# Shaping a minibinder for ribosomal RNA large subunit methyltransferase H

The target is ribosomal RNA large subunit methyltransferase H from Peptococcaceae, an enzyme that methylates bacterial ribosomal RNA. The site spans helices and an adjoining loop, and mixes aromatic and aliphatic side chains with charged ones.

Target sequence: MFEIKIIAAGKIRERYLQEGAAAYRQRLRAHARVDIVEVADEPCPQRLSEAEEENVRTREGKRLLGRVSGDDFVVLLDIEGREMDSSGFAHLLEELAERGKTRLVFIIGGSLGVADRVRRRADFRWSFSRLTFPHQLMRLALLEQLNRILVR

The binder has 70 residues and meets the site with two helices.

Starting binder sequence: MKEKEASKKQIKEAKELFERLKTTYYLFLKEKSKNGFSEESLKSYIKFKKFLMKVLKEIEKNNKEYEYLN

In silico complex, binder last:
């Protein structure tokens, strides 16, 4: 029913995290088409000035948005976004389906967050927790939330 | 007071999320192995649990710092 693209800055390198993501993708296969697109992140070796951090966010943002189509409904995972649990988000998805909006894009930024232009593109900025999680764990958390909503 | 309760609720929700992540991972590895875990699967599961434990400890440390500052 839904076509879901998850666009994330950075790669999951550890096998144990790759298998965690695979576990949820396998469970979701009968309920939605889920595609995970990884775009290159920027190295953040040591200290970055505020200007250098913004340059990183800008370049990563360009790569993230380069995978978005104008017709996509874009959800940005954003700690400062609208706080909503899985039940609340399920109602949003039901409304989108009723409007024929079944092409969903979820964006997960890099370790420095996202540029403003990514926030401005988002049709919905979703916070399922105000806690800061590592961005690789955010991918697993999103998949878990989708599993709860779509699988049961 | 209200911020404190929200932080406690968020920590509880993170713990519940992490338990669900561990359960799904465990079941996935079990389903892949017809007769239980391979040694590699067990190592991966242990690393996954340690990763989640590290993240949870960091979250709890940061919330304690906020409580002392407030």
């Amino acid at each position: 029913m839904f076509e879901i693209k998850i666009i994330a800055a950075g790669k999951i390198r550890e096998r144990y995290l790759q298998e965690g993501a695979a576990a949820y993708r396998q469970r979701l296969r009968a309920h939605a088409r889920v595609d995970i697109v990884e775009v290159a992140d920027e190295p953040c070796p040591q200290r970055l000035s505020e200007a250098e951090e913004e340059n990183v966010r800008t370049r990563e943002g360009k790569r993230l948005l380069g995978r978005v189509s104008g017709d996509d409904f874009v959800v940005l995972l954003d700690i400062e976004g609208r706080e909503m649990d899985s039940s609340g988000f399920a109602h949003l998805l039901e409304e989108l389906a009723e409007r024929g909006k079944t092409r969903l894009v979820f964006i997960i930024g890099g370790s420095l967050g996202v540029a403003d232009r990514v926030r401005r593109r988002a049709d919905f900025r979703w916070s399922f927790s105000r806690l800061t999680f590592p961005h690789q764990l955010m991918r697993l958390a999103l998949l878990e939330q989708l599993n709860r909503i779509l699988v049961r | 007071m209200k911020e404190k309760e929200a932080s406690k609720k968020q920590i509880k929700e993170a713990k519940e999320l992490f338990e669900r992540l561990k359960t799904t991972y465990y079941l996935f590895l079990k389903e892949k192995s017809k007769n239980g875990f391979s040694e590699e699967s067990l190592k991966s599961y242990i690393k996954f649990k340690k990763f989640l434990m590290k993240v949870l400890k960091e979250i709890e440390k940061n919330n304690k710092e906020y409580e002392y500052l407030n």

All the effects on binding described here come from predicted structures, and neither those structures nor the outcomes have been measured in a laboratory. Each design makes one or two swaps in the binder and is compared with the working design, the best one so far.

## The nonpolar patch and its rim

Q: What does Phe51Tyr, which adds a hydroxyl to a ring in helix 2, do to the starting binder?

A: It brings a large predicted loss. Phe51 rests against target Tyr16, Leu17 and Leu137, whereas the tyrosine finds no lasting partner. The binder shifts, and its Leu17 and Thr24 lose contacts too. A polar hydroxyl may be unwelcome among these greasy side chains.

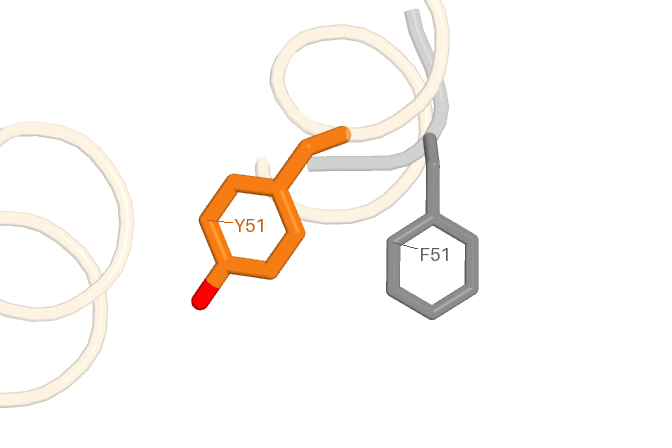
Phe51Tyr with the old binder laid onto the new pose, the old side chain gray and the new orange; target residues, otherwise blue, are too distant to draw. Each close-up shows one of several predicted models, with close polar atoms joined by dashes; some don't hold up in repeat predictions, and the text doesn't count them.

Q: How does Leu17His + Lys47Met, one swap in each helix, compare?

A: It ranks lower. Binder Leu17 touches target Glu144; histidine hydrogen-bonds to that residue and reaches target Phe128 and Ala141. Methionine keeps the lysine's contact with target Tyr16. Other hydrogen bonds form, but the one from binder Thr24 to target Tyr24 disappears. Neither swap can be blamed separately.

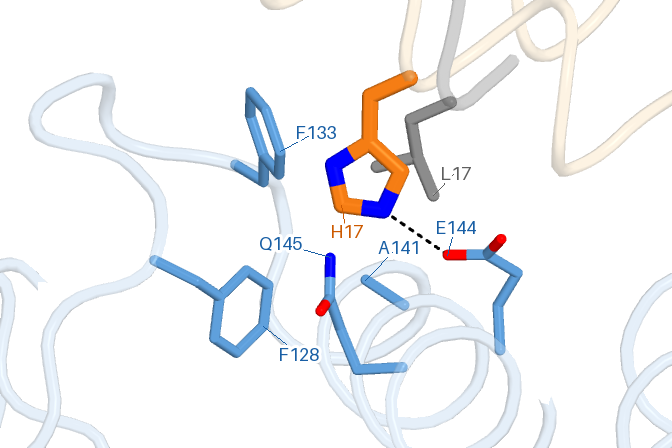
Leu17His beside target Phe128, Phe133, Ala141, Glu144 and Gln145.

Q: What follows from Phe28Thr, farther along helix 1?

A: A predicted gain, making this the working design. The phenylalanine lies across target Ala22, Ala23 and Gln26. Threonine keeps the Ala23 contact and hydrogen-bonds to target Arg27. Binder Glu31 gains a salt bridge to that arginine and binder Ser44 a hydrogen bond to target Glu19, although binder Tyr25 loses its bond to the backbone of target Tyr16. A small polar residue seems to suit this partly charged rim.

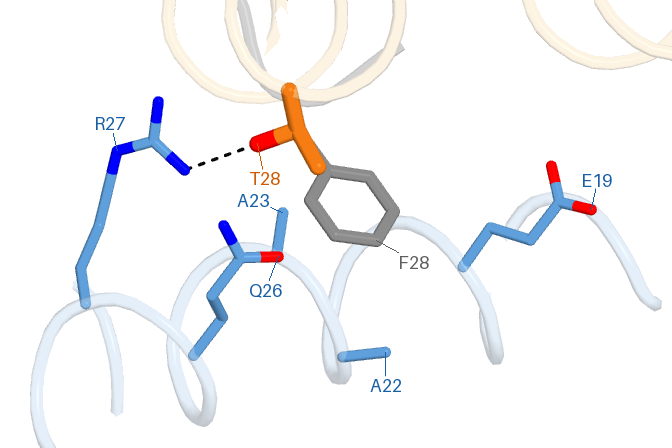
Phe28Thr with target Glu19, Ala22, Ala23, Gln26 and Arg27.

Q: Where does Phe18Tyr + Leu21Phe, in the middle of helix 1, rank?

A: Far lower. Residue 18 still touches target Phe133 and Leu137, while residue 21 keeps target Tyr24, Leu140 and Glu144 and adds Ala141. These contacts do not explain the drop. A buried hydroxyl or a crowded ring could be responsible.

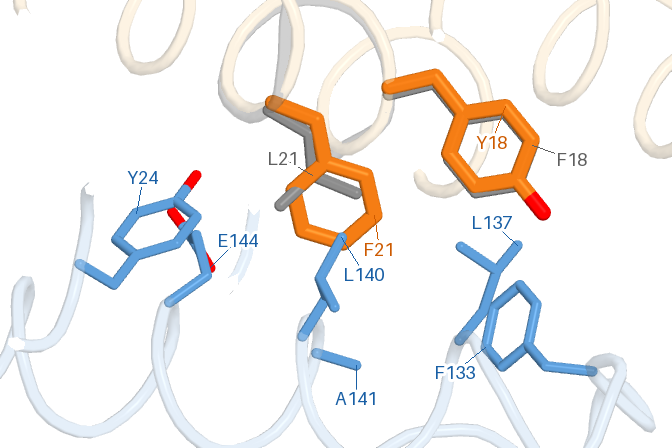
Phe18Tyr + Leu21Phe among target Tyr24, Phe133, Leu137, Leu140, Ala141 and Glu144.

## The charged edges and the residues between them

Q: What happens when Glu31Leu + Glu40Gln removes a negative charge from each helix?

A: The design ranks lower. Glu31 pairs with target Arg27 and Glu40 with target Arg15, and neither replacement holds on to the target. Binder Thr28 also loses its hydrogen bond to Arg27. Either missing salt bridge could matter.

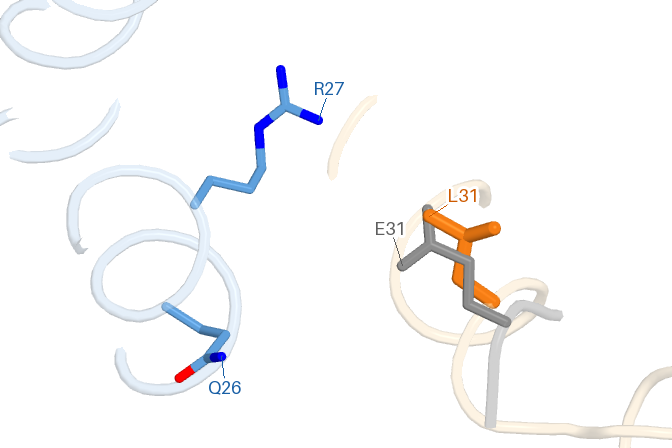
Glu31Leu near target Gln26 and Arg27.

Q: How about Lys4Tyr + Glu40Arg, which alters the start of helix 1 and reverses a charge in helix 2?

A: The ranking is essentially unchanged. Residue 4 makes no lasting contact in either form. Arg40 gives up the salt bridge and lies against target Arg15 despite their like charges, which suggests that this bridge contributes little.

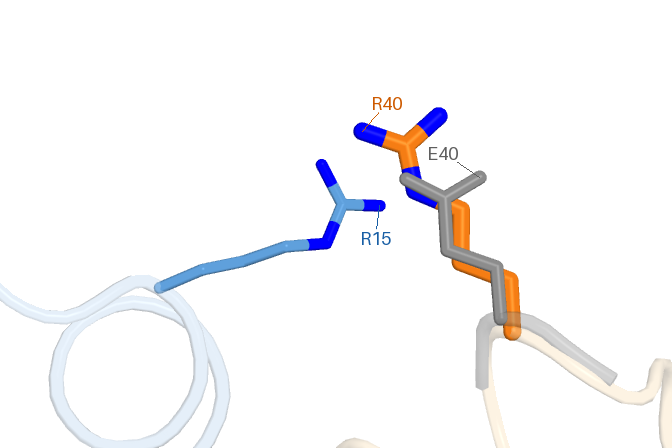
Glu40Arg beside target Arg15.

Q: What comes of Phe18Leu + Glu40Lys, a smaller side chain in helix 1 and a reversed charge in helix 2?

A: The result is a predicted loss. Leucine only grazes target Phe133 and Leu137, which the phenylalanine covers, and Lys40 puts a positive charge near target Arg15 in place of the salt bridge. Binder Thr24 also loses its hydrogen bond to target Tyr24. Thinner nonpolar packing is a plausible cause, though this pair alone cannot establish it.

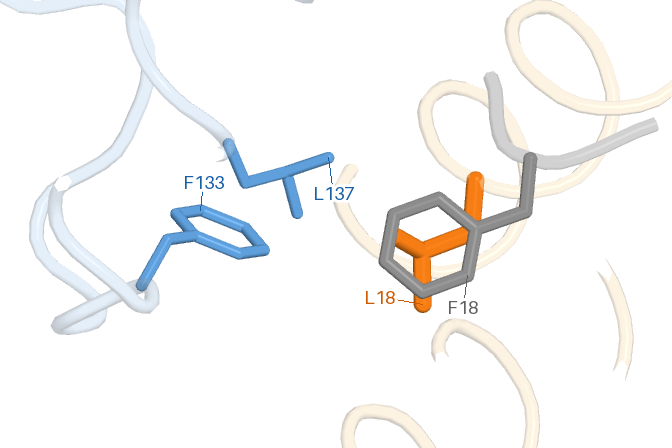
Phe18Leu facing target Phe133 and Leu137.

Q: What does Lys4Tyr do alone?

A: It ranks about level with the working design and is not kept. Neither lysine nor tyrosine engages the target from this end of helix 1, so the interface probably has little stake in the choice.

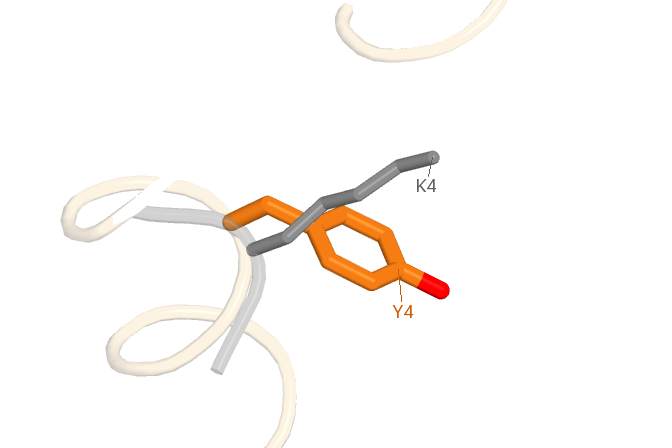
Lys4Tyr, with no target residue near enough to draw.

Q: How does Thr24Gln + Glu31Ile, both in helix 1, fare?

A: It ranks lower. Binder Thr24 touches target Tyr24 and Arg27 and hydrogen-bonds to the tyrosine; glutamine retains only the packing against that tyrosine. Isoleucine cannot form Glu31's salt bridge to Arg27, and binder Thr28 loses its bond there too. The looser hold on this arginine may explain the result, with each swap's share unknown.

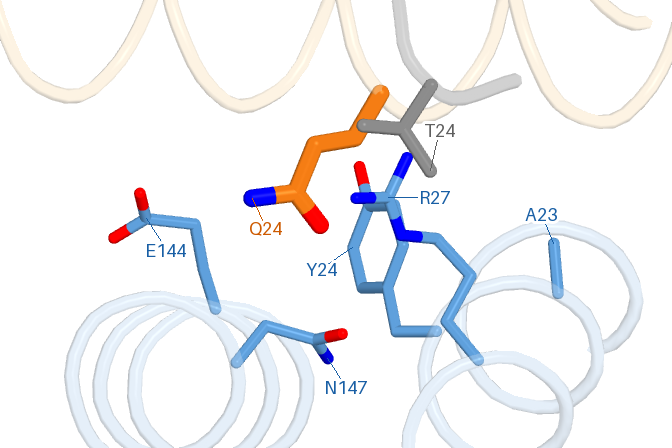
Thr24Gln with target Ala23, Tyr24, Arg27, Glu144 and Asn147.

Q: And Glu40Arg by itself?

A: There is no clear predicted gain or loss, so Glu40 stays. Contact between two arginines again replaces the salt bridge to target Arg15. Water may screen the charges at this edge, leaving both attraction and repulsion weak.

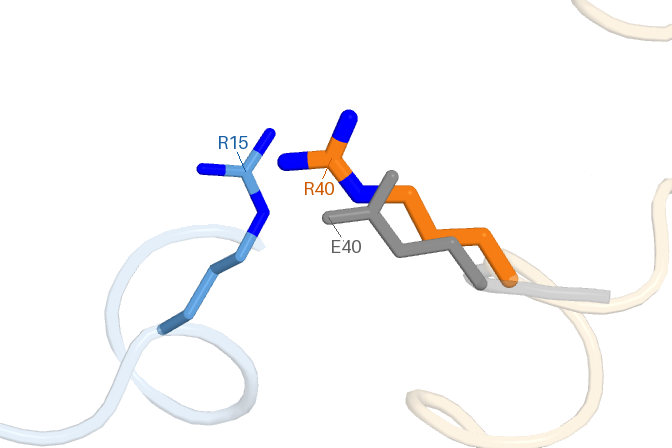
The single swap Glu40Arg next to target Arg15.

Q: What is the effect of Arg20Leu + Leu52Pro, one swap within each helix?

A: A large predicted loss. In the working design, Arg20 forms a salt bridge with target Glu144 and Leu52 touches target Leu137. The variant cannot be placed reliably, so its contacts are unknown. Leucine removes the charge, and proline, lacking a backbone amide hydrogen, tends to break helices; either could be the cause.

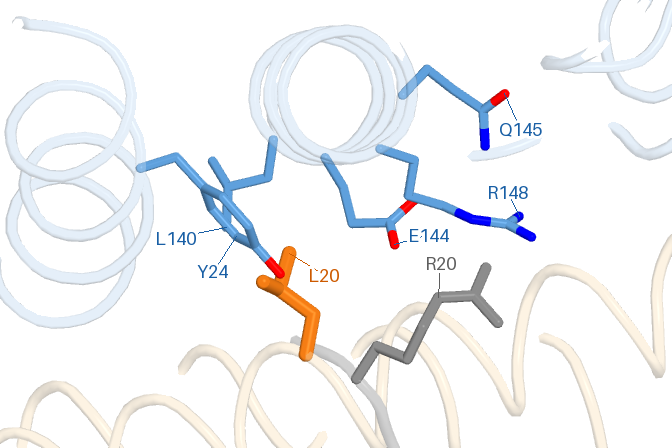
Arg20Leu, laid onto the earlier design's pose, with target Tyr24, Leu140, Glu144, Gln145 and Arg148.

## Around the target's Tyr16 and Tyr24

Q: Where does Leu27Tyr + Lys47Leu, again spanning both helices, land?

A: It ranks lower. Binder Leu27 just brushes target Arg27, and tyrosine makes no lasting contact there. Leu47 stays against target Tyr16, as the lysine does. These local changes explain little, but binder Thr24 loses its hydrogen bond to target Tyr24 and its contact with Arg27, so the cost may be indirect.

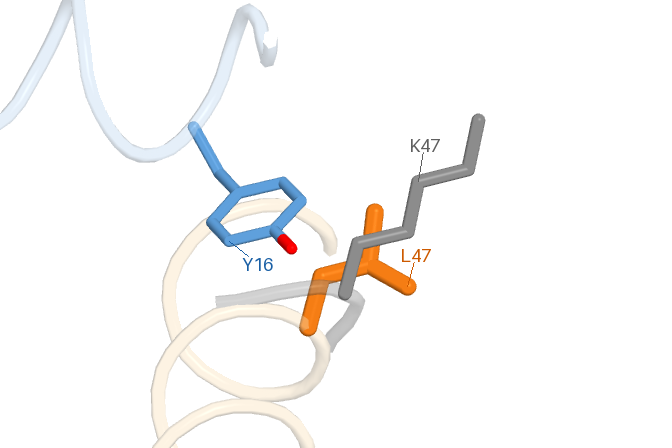
Lys47Leu alongside target Tyr16.

Q: What if Thr24Tyr places an aromatic ring in helix 1?

A: That gives a predicted loss. The new ring touches target Tyr24, Arg27 and Asn147, and hydrogen bonds to the last two replace threonine's bond to target Tyr24. Meanwhile, binder Tyr25 loses both its packing and its hydrogen bond with target Glu19. The extra bulk may disturb its neighbours more than the new bonds repay.

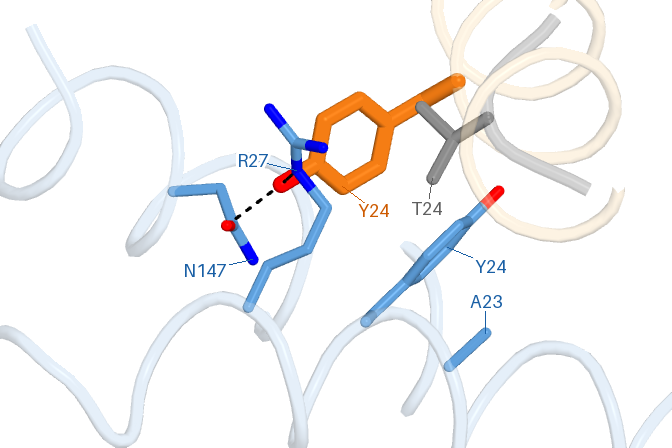
Thr24Tyr among target Ala23, Tyr24, Arg27 and Asn147.

Q: How does Thr24Trp compare with the working design?

A: It ranks far lower. Tryptophan touches target Tyr24 and Arg27 but makes no hydrogen bond to them. Binder Tyr25 again parts from target Glu19, and binder Leu21 loses target Leu140. The designs with glutamine, tyrosine and tryptophan here all break the Tyr25 bond to Glu19, suggesting that room is limited.

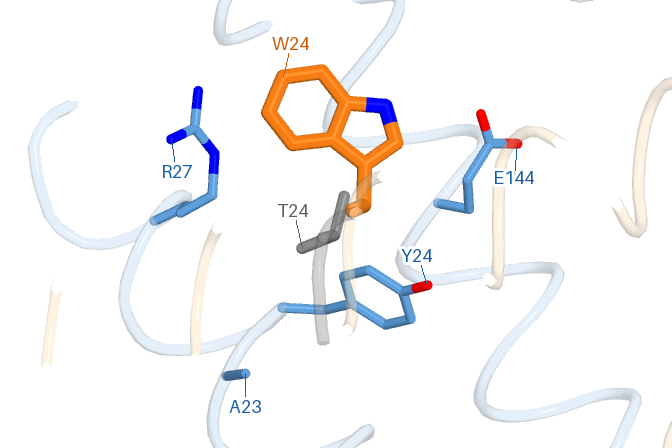
Thr24Trp with target Ala23, Tyr24, Arg27 and Glu144.

## Across the face of both helices

Q: What does Glu40Lys do without a second swap?

A: The ranking holds about steady, and the swap is set aside. Lysine rests against target Arg15 with no salt bridge. Since this is tolerated, Phe18Leu is the likelier source of the predicted loss when the two are combined.

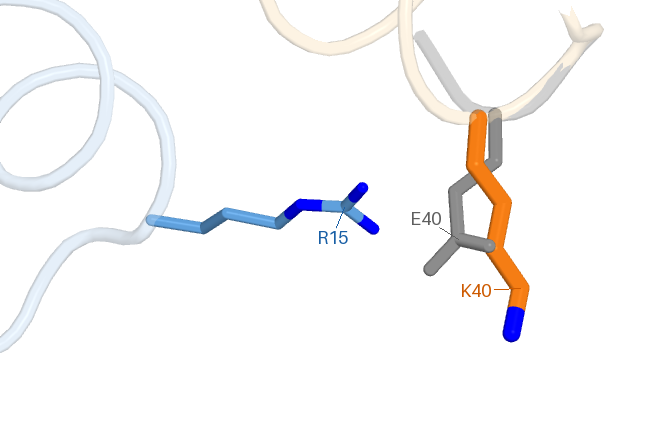
Glu40Lys beside target Arg15.

Q: What happens with Leu21Arg, midway along helix 1?

A: The predicted loss is large. Leucine nestles among target Tyr24, Leu140 and Glu144, while the arginine variant has no trustworthy placement. Even with a glutamate nearby, burying a long, charged side chain in this largely nonpolar spot is probably costly.

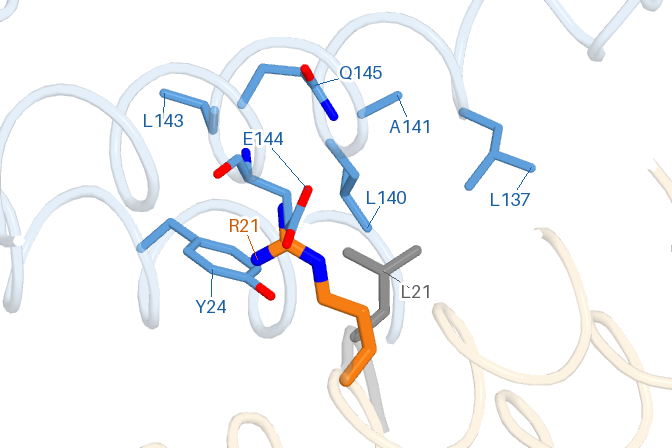
Leu21Arg, laid onto the earlier design's pose, with target residues including Tyr24, Leu137, Leu140 and Glu144.

Q: Where does Leu17Met + Thr24Ser, both in helix 1, rank?

A: Higher, and it becomes the working design. Methionine trades leucine's contact with target Glu144 for target Phe133 and Ala141, plausibly better company for a nonpolar chain. Serine stays against target Tyr24 but hydrogen-bonds to target Arg27 instead. Binder Ser41 and Ser44 now reach target Arg15, while binder Glu31 loses its salt bridge to Arg27. The credit cannot be divided between the swaps.

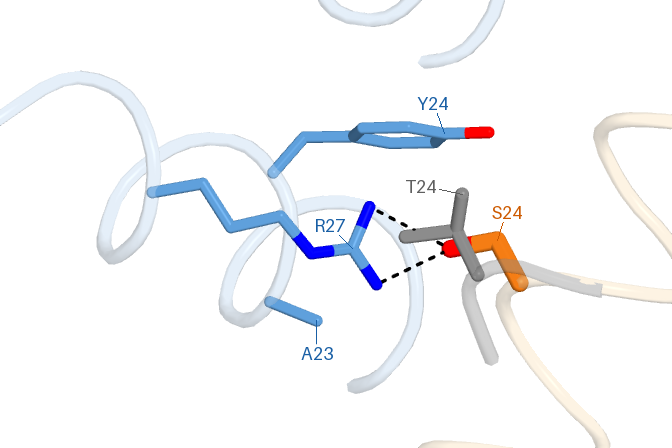
Thr24Ser with target Ala23, Tyr24 and Arg27.

Q: On this working design, what does Phe51Tyr + Asn62Glu do in helix 2?

A: It produces a predicted loss. This time Tyr51 keeps the phenylalanine's contacts with target Tyr16 and Leu137 and adds target Leu17, while residue 62 has no regular partner before or after. Some contacts form elsewhere, but binder Leu21 loses target Leu140 and binder Ser24 loses its bond to target Arg27. Both Tyr51 designs rank lower, which casts suspicion on the hydroxyl without clearing Asn62Glu.

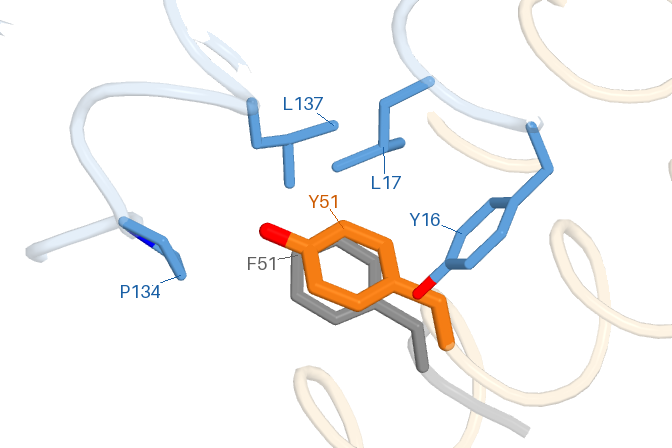
Phe51Tyr among target Tyr16, Leu17, Pro134 and Leu137.

## The whole interface

The best design overall carries Leu17Met + Thr24Ser + Phe28Thr. It ranks higher than the starting binder, and its interface is predicted with confidence.

Final binder sequence: MKEKEASKKQIKEAKEMFERLKTSYYLTLKEKSKNGFSEESLKSYIKFKKFLMKVLKEIEKNNKEYEYLN

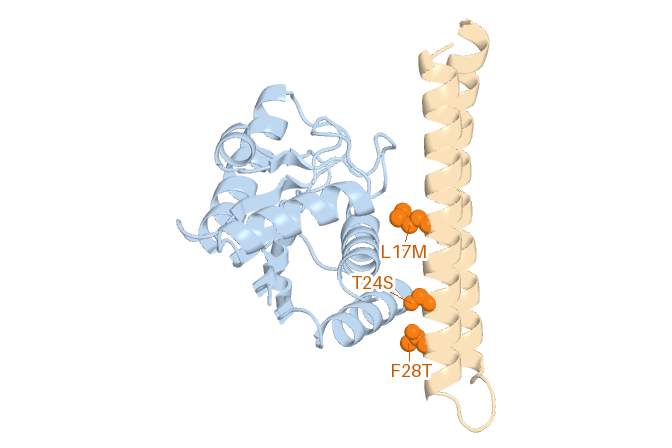
The final complex, with the target pale blue, the binder pale orange and the side chains that differ from the start as orange spheres.

The predictions favor a nonpolar centre that fits closely. Binder Met17, Phe18, Leu21, Phe48 and Phe51 cover target Tyr16, Phe133, Leu137, Leu140 and Ala141, and binder Leu52, Val55 and Ile59 extend that surface toward the target's loop. Among the residues tried, phenylalanine is preferred at 18 and 51 and leucine at 21. Methionine at 17 is supported only together with serine at 24.

Near target Tyr24 and Arg27, the predictions favor small hydroxyl-bearing side chains at binder positions 24 and 28. The best design also retains the hydrogen bond from binder Tyr25 to target Glu19 and the salt bridge from binder Arg20 to target Glu144. Binder Glu31 is the safer choice over nonpolar replacements, though these appear only in paired swaps and its bridge is absent from the best design. Binder position 4 tolerates tyrosine, and position 40 accepts either charge.

The binder changes that the predictions argue against are bulk at 24, arginine at 21, an added hydroxyl at 51, a smaller side chain at 18 and, probably, proline inside helix 2.